Scientist: The target is the WbuC cupin domain-containing protein, a cupin fold metalloprotein from Fastidiosibacteraceae.

Its sequence: MKKIDHALMTAMAQNAKESPRLRAHHNFHAELSDLVNRLAIHLKKGTYIRPHRHSESHKWELIIALKGQMGVLIYDDMGVTVDKFVLGADGDTLGFEMKPNTWHALYAISEDALFFEVKPGPFTPTAEDDFAKWAPKEGDKEVVDFMRWQELAKVGESYS

The starting nanobody, numbered sequentially like the target: EVQLVESGGGVVQPGRSLRLSCAASGFIFRLSSMHWVRQAPGKGLEWIGNIFSSGGTYYNPSLKSLVTISRDDSTNTLYLQMNSLRAEDTAIYYCARGYDDDPYFPIEYLASWGKGTLVTVSS

Backbone model:
Amino acid sequence: MKKIDHALMTAMAQNAKESPRLRAHHNFHAELSDLVNRLAIHLKKGTYIRPHRHSESHKWELIIALKGQMGVLIYDDMGVTVDKFVLGADGDTLGFEMKPNTWHALYAISEDALFFEVKPGPFTPTAEDDFAKWAPKEGDKEVVDFMRWQELAKVGESYS
Amino acid sequence: EVQLVESGGGVVQPGRSLRLSCAASGFIFRLSSMHWVRQAPGKGLEWIGNIFSSGGTYYNPSLKSLVTISRDDSTNTLYLQMNSLRAEDTAIYYCARGYDDDPYFPIEYLASWGKGTLVTVSS
């Protein structure tokens, strides 16, 4: 039995704070080869998640907010914003599910945010073509400007 | 302070097996992923694999059949089992603290490393 309890949430927040990436994953699946991947992800404000998709035809993804507030951006193939909303445990949208091939990114609005993710396994590495070429790589100098755009972006806009 | 102390290195004959240990302190070991990385003489760092806080493992594909990573959360100890050792497995073996269970965590961001233990495979 594995619980999502306050001890786990506190430890994940500390790991995220100490990480140079300002986020931390905790897997509930015992092996990457499990048929259903279940994980919690803690975000610190300032963490950068490169826009990406899961291109395999069975790779839906369910995301449920557990703590704090996050921005969610959905893009088309060209990087145009097609949907934007706030995901939050205290808000109107508590969770969402994406069809395969959905370009998406999340960013923290609150200082700390936590969500739970469920998706089909087995784990497969994200292919280079499944990272958005119109978005900076993690560690690029442009990340700060791109993240500011994510916060301000409206439906119909793109970074470039 | 994070401390990582590798042990179990030494001289071994080709074809033998060896088990390395890494004693960890100064962080929440049971909720951290842990990594093994090696450096052969005159070469760069080669990632061996990691073990997630959940107990699952992810290996360098070139080494997957030769190594097994395990952990004992009750003693805060990480292990590397190596089988059928070859001369090219001669290296300094390091353990490193991961921060989470992301299989894509870049090894160049790992800031907490042990001093390493030397393994020499020779007849």

Colleague: All structures and outcomes here are a model's predictions, unverified by measurement.

Scientist: Should binder Tyr99 to Thr, in CDR3, be considered a gain-of-binding variant?

Colleague: No, it is predicted to lose binding. Tyr99 lies against target Glu18, Ser19 and Pro20, and its backbone hydrogen-bonds to target Asn15. Threonine touches only Asn15 and Ser19, without that bond, and is probably too short to cover this patch.

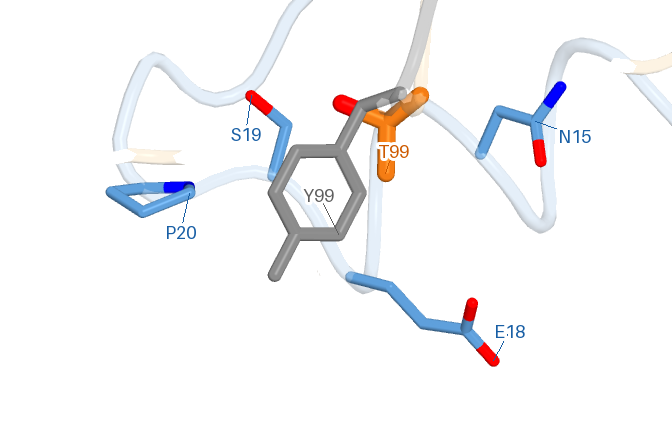
Binder Tyr99 to Thr beside target Asn15, Glu18, Ser19 and Pro20, with the old side chain gray, the new orange and the target blue. These views use one predicted model apiece and draw its polar contacts as dashes; the text counts only contacts that most of the models share.

Scientist: Would Arg30 to Ser with Asp102 to Gly make the binder worse or better?

Colleague: Far worse, in the model. Binder position 30, in CDR1, has no lasting contact either way. In CDR3, Asp102 forms a salt bridge with target Arg21 and rests against target His25, whereas glycine only grazes His25. The lost charge pair is the likelier cause.

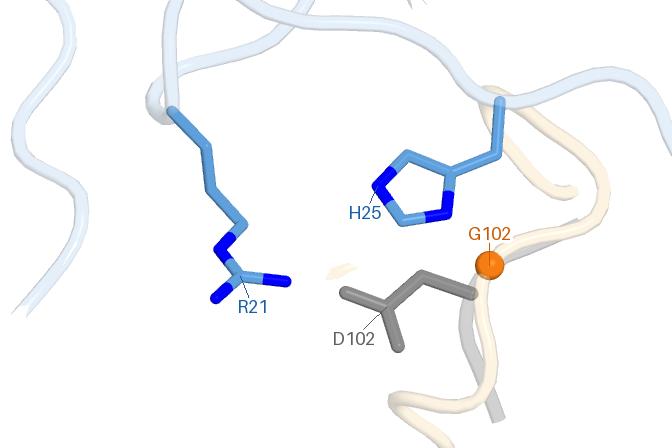
Binder Asp102 to Gly beside target Arg21 and His25.

Scientist: Does binder Tyr104 to Asp, in CDR3, leave binding unchanged?

Colleague: No, predicted binding goes up, and this becomes the working design. Tyrosine contacts target Phe123, Pro125 and Thr126, while aspartate keeps only Phe123. However, binder Ile28, Leu31 and Pro103 gain contacts with target Ala11, Leu8 and Leu32, respectively. The smaller residue may let the nanobody settle better elsewhere.

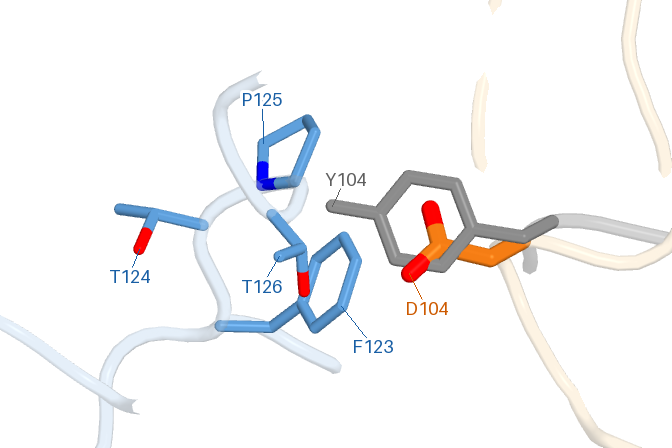
Binder Tyr104 to Asp beside target Phe123 through Thr126.

Scientist: Would swapping the working design for its Ser32 to Tyr, Tyr58 to Asp variant improve our hit?

Colleague: No, a predicted setback. In CDR1, Tyr32 hydrogen-bonds to target Asn15, which serine only brushes. In CDR2, though, Asp58 gives up the ring's packing against target Leu32 and Phe123. A charge probably suits that hydrophobic patch poorly, although either mutation could contribute.

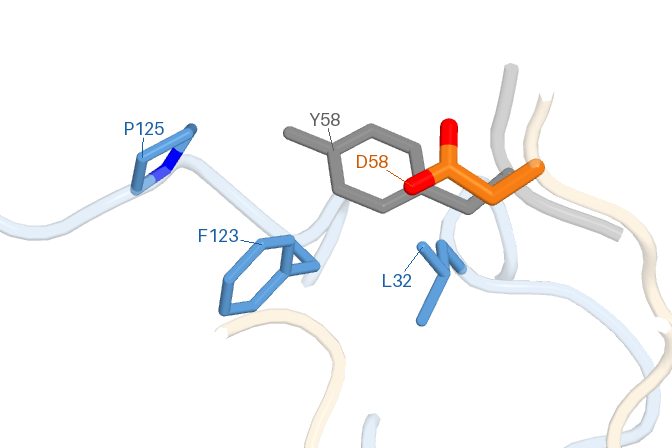
Binder Tyr58 to Asp beside target Leu32, Phe123 and Pro125.

Scientist: Does binder Ser32 to Tyr with Ser54 to Gly count as a gain-of-binding variant?

Colleague: No, the computed loss is large. Tyr32 again bonds to target Asn15, while Gly54, in CDR2, loses serine's hydrogen bond to the target Ala30 backbone. Binder Ile28 and Leu31 also leave target Ala11 and Leu8. Perhaps the bulky tyrosine displaces CDR1, but the two effects aren't separated.

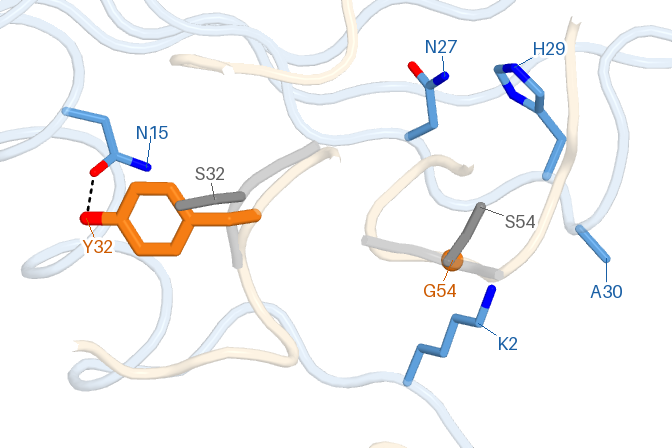
Binder Ser32 to Tyr and Ser54 to Gly beside target Lys2, Asn15 and Ala30.

Scientist: Hypothetically, would Ser32 to Asp with Asp100 to Ser make the binder worse or better?

Colleague: Better, by prediction, so both join the working design. Asp32, like serine, only skims target Asn15. In CDR3, Ser100 keeps contact with target Ala24 and the hydrogen bond to the target His25 backbone, but loses a salt bridge to target Arg21. The contacts don't explain the gain.

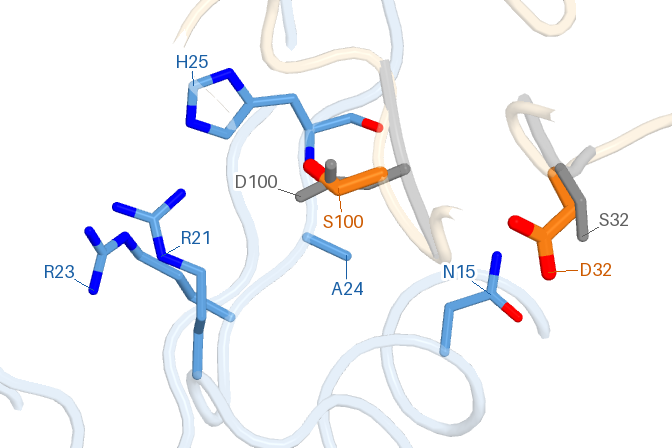
Binder Ser32 to Asp and Asp100 to Ser beside target Asn15, Arg21, Ala24 and His25.

Scientist: Do Asp104 to Tyr and Pro106 to Asp, both in CDR3, leave binding unchanged?

Colleague: No, modelled binding goes down. Tyrosine turns glancing contacts into packing on target Phe123, Pro125 and Thr126, and adds hydrogen bonds. But Asp106 loses proline's contact with target Arg21, and binder Phe105 loses its own. Uncovering that arginine may outweigh the additions.

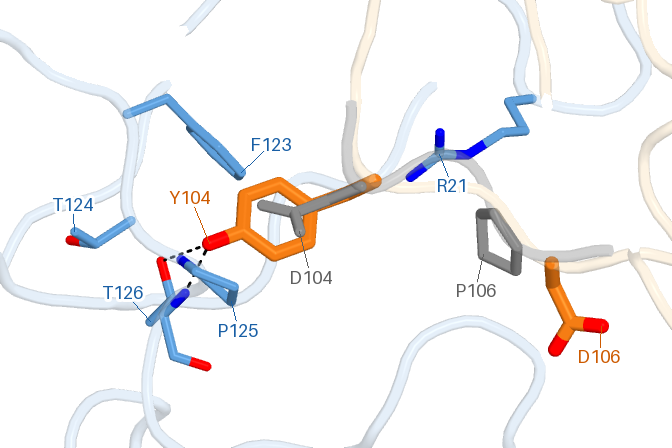
Binder Asp104 to Tyr and Pro106 to Asp beside target Arg21 and Phe123 through Thr126.

Scientist: Would putting Asp102 to Tyr and Phe105 to Trp into CDR3 improve our hit?

Colleague: No, the model shows a setback. Tyr102 still touches target His25 but cannot form aspartate's salt bridge with target Arg21. Trp105 lies against Arg21 as phenylalanine does, so suspicion falls mainly on the missing charge.

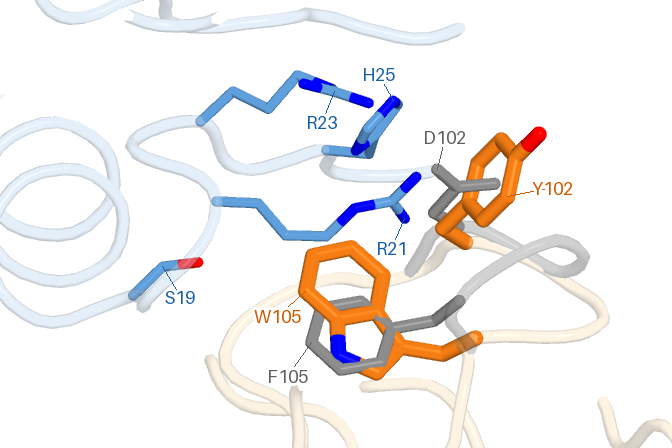
Binder Asp102 to Tyr and Phe105 to Trp beside target Ser19, Arg21 and His25.

Scientist: Should binder Ser54 to Gly with Phe105 to Trp be considered a gain-of-binding variant?

Colleague: Yes, it gains predicted binding and becomes the working design. Glycine again gives up the bond to target Ala30, while tryptophan keeps target Arg21 and also reaches target Ser19. The broader ring may help, though neither mutation is tested alone. Glycine is evidently tolerable here, despite its poor showing alongside binder Tyr32.

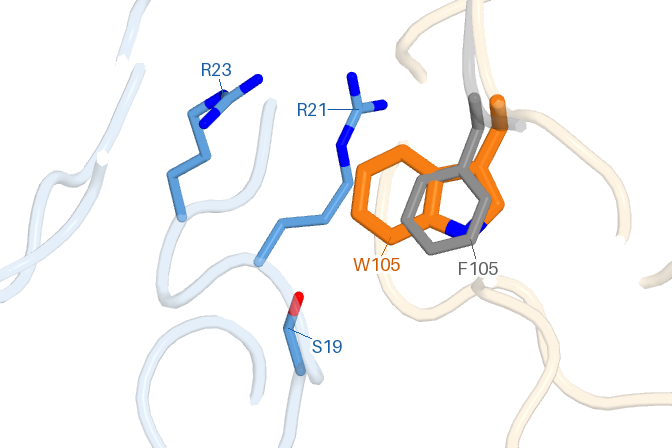
Binder Phe105 to Trp beside target Ser19, Arg21 and Arg23.

Scientist: Would Ser53 to Thr, in CDR2, make the binder worse or better?

Colleague: Neither, as far as the model can tell, so serine stays. Both residues hydrogen-bond to target His26. Threonine, with its extra methyl group, also packs against it, to no clear benefit.

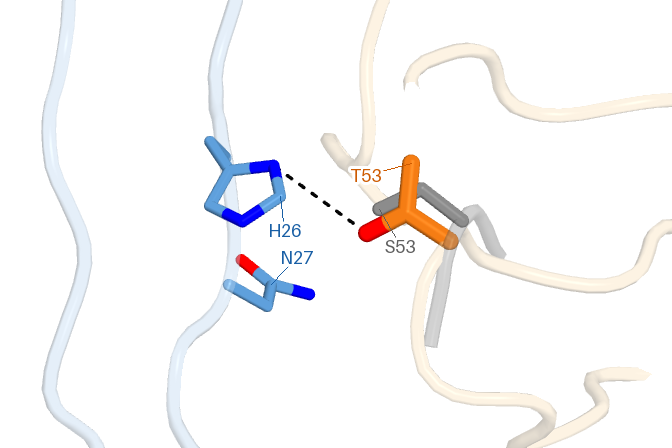
Binder Ser53 to Thr beside target His26 and Asn27.

Scientist: Do Ile28 to Val in CDR1 and Arg97 to Lys in CDR3 leave binding unchanged?

Colleague: No, expected binding falls sharply. Valine loses a faint contact with target Ala11. Lysine keeps arginine's hydrogen bond to target Asn15 but loses the salt bridge to target Glu18. Arginine's forked tip may be needed to reach both, although other contacts shift too.

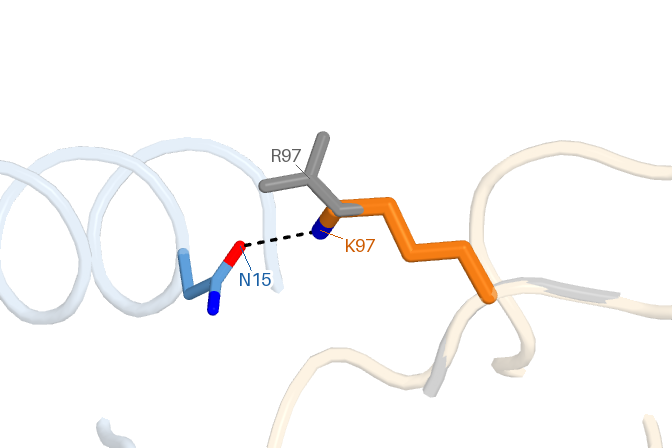
Binder Arg97 to Lys beside target Asn15, with the old binder laid onto the new pose.

Scientist: Would adding only Asp102 to Tyr to the working design improve our hit?

Colleague: No, a large predicted setback. Contact with target His25 survives, but the salt bridge to target Arg21 goes, as does binder Asp104's backbone bond to that arginine. This single mutation is the clearest evidence that the position favors a small acidic residue.

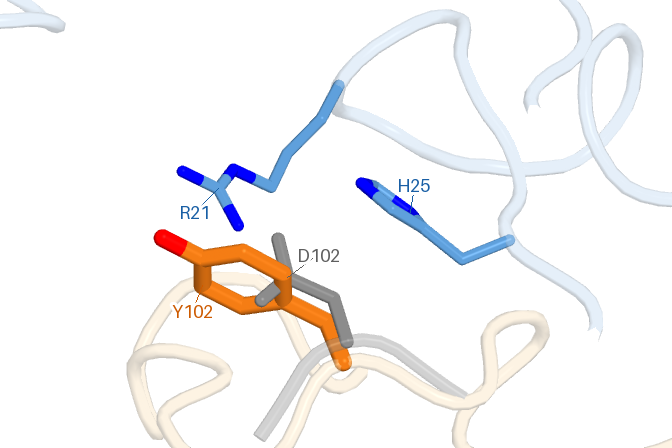
Binder Asp102 to Tyr beside target Arg21 and His25.

Scientist: Is Pro103 to Val with Tyr109 to Gly, both in CDR3, a gain-of-binding variant?

Colleague: No, it loses heavily in the prediction. Valine retains proline's contacts with target Leu32 and Phe123, whereas glycine loses tyrosine's with target Arg21 and Glu138. The missing ring is a plausible cause, and both mutations could loosen the loop.

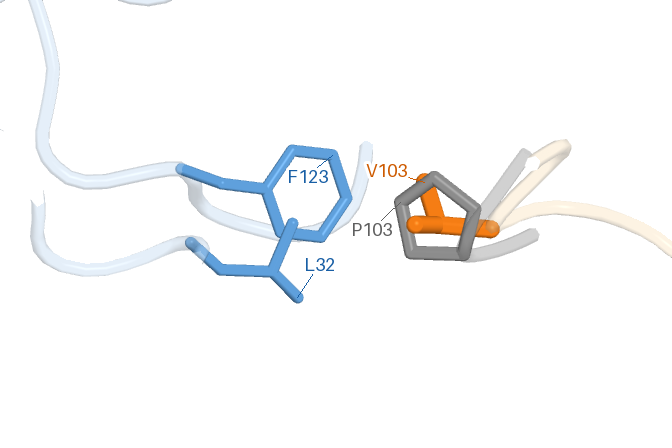
Binder Pro103 to Val beside target Leu32 and Phe123.

Scientist: Hypothetically, would Ser100 to Asp with Tyr109 to Asn make the binder worse or better?

Colleague: Far worse, as computed. Asp100 restores its salt bridge to target Arg21, but Asn109 keeps none of tyrosine's packing on target Arg21 and Glu138. That again suggests the ring matters, without isolating it.

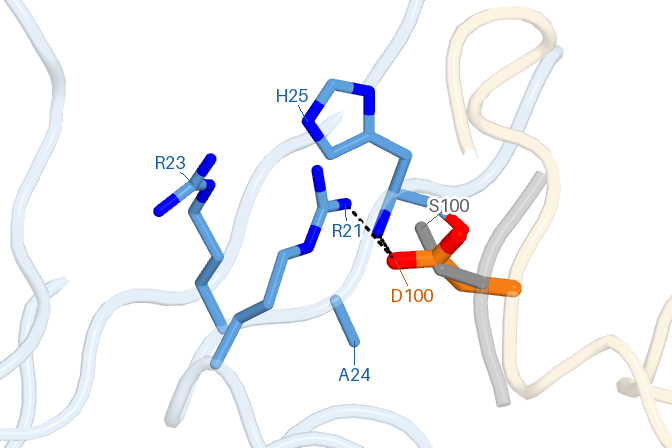
Binder Ser100 to Asp beside target Arg21, Ala24 and His25.

Scientist: Does reverting binder Asp32 to Ser leave binding unchanged?

Colleague: No, predicted binding drops. Aspartate only grazes target Asn15 and serine makes no stable contact, but neighboring binder Leu31 loses its packing on target Ala11 and its backbone bond to Asn15. Aspartate may help indirectly, by positioning CDR1.

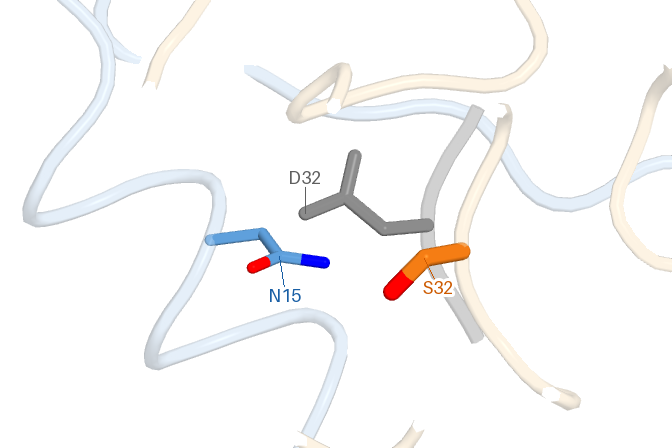
Binder Asp32 to Ser beside target Asn15.

Scientist: Which design is best overall?

Colleague: The working design, carrying Ser32 to Asp, Ser54 to Gly, Asp100 to Ser, Tyr104 to Asp and Phe105 to Trp. It is predicted to bind far better than the start, with a confidently modelled interface.

Its sequence: EVQLVESGGGVVQPGRSLRLSCAASGFIFRLDSMHWVRQAPGKGLEWIGNIFSGGGTYYNPSLKSLVTISRDDSTNTLYLQMNSLRAEDTAIYYCARGYSDDPDWPIEYLASWGKGTLVTVSS

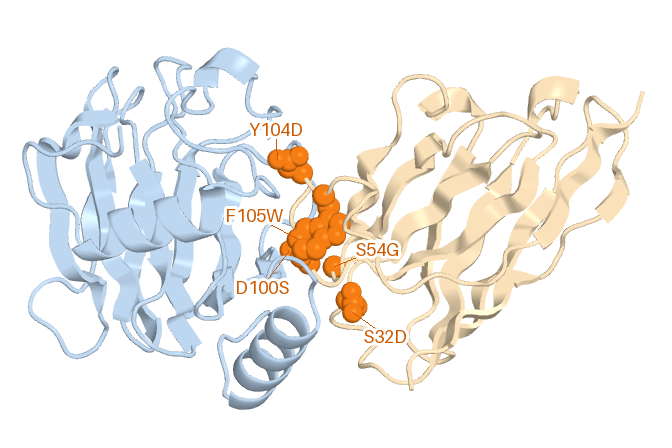
The final complex, with the target pale blue, the binder pale orange and the mutated side chains as orange spheres.

Scientist: What does this target want from a binder?

Colleague: The predictions favor a CDR3 that surrounds target Arg21, with aspartate at binder position 102 and, probably, aromatic rings at 105 and 109. Binder Ser100 and Asp101 hydrogen-bond along the target strand from His25 to Asn27. Target Asn15 through Pro20 appears to prefer arginine at binder position 97 and tyrosine at 99, while hydrophobic target Leu32 and Phe123 suit binder Tyr58 and Pro103. Aspartate is also favored at binder positions 32 and 104, despite little direct contact.

The predictions argue against removing the binder's charge at 102 or shrinking its tyrosine at 99. From paired mutations, they also caution against losing the rings at 58 and 109, lysine at 97 and tyrosine at 32.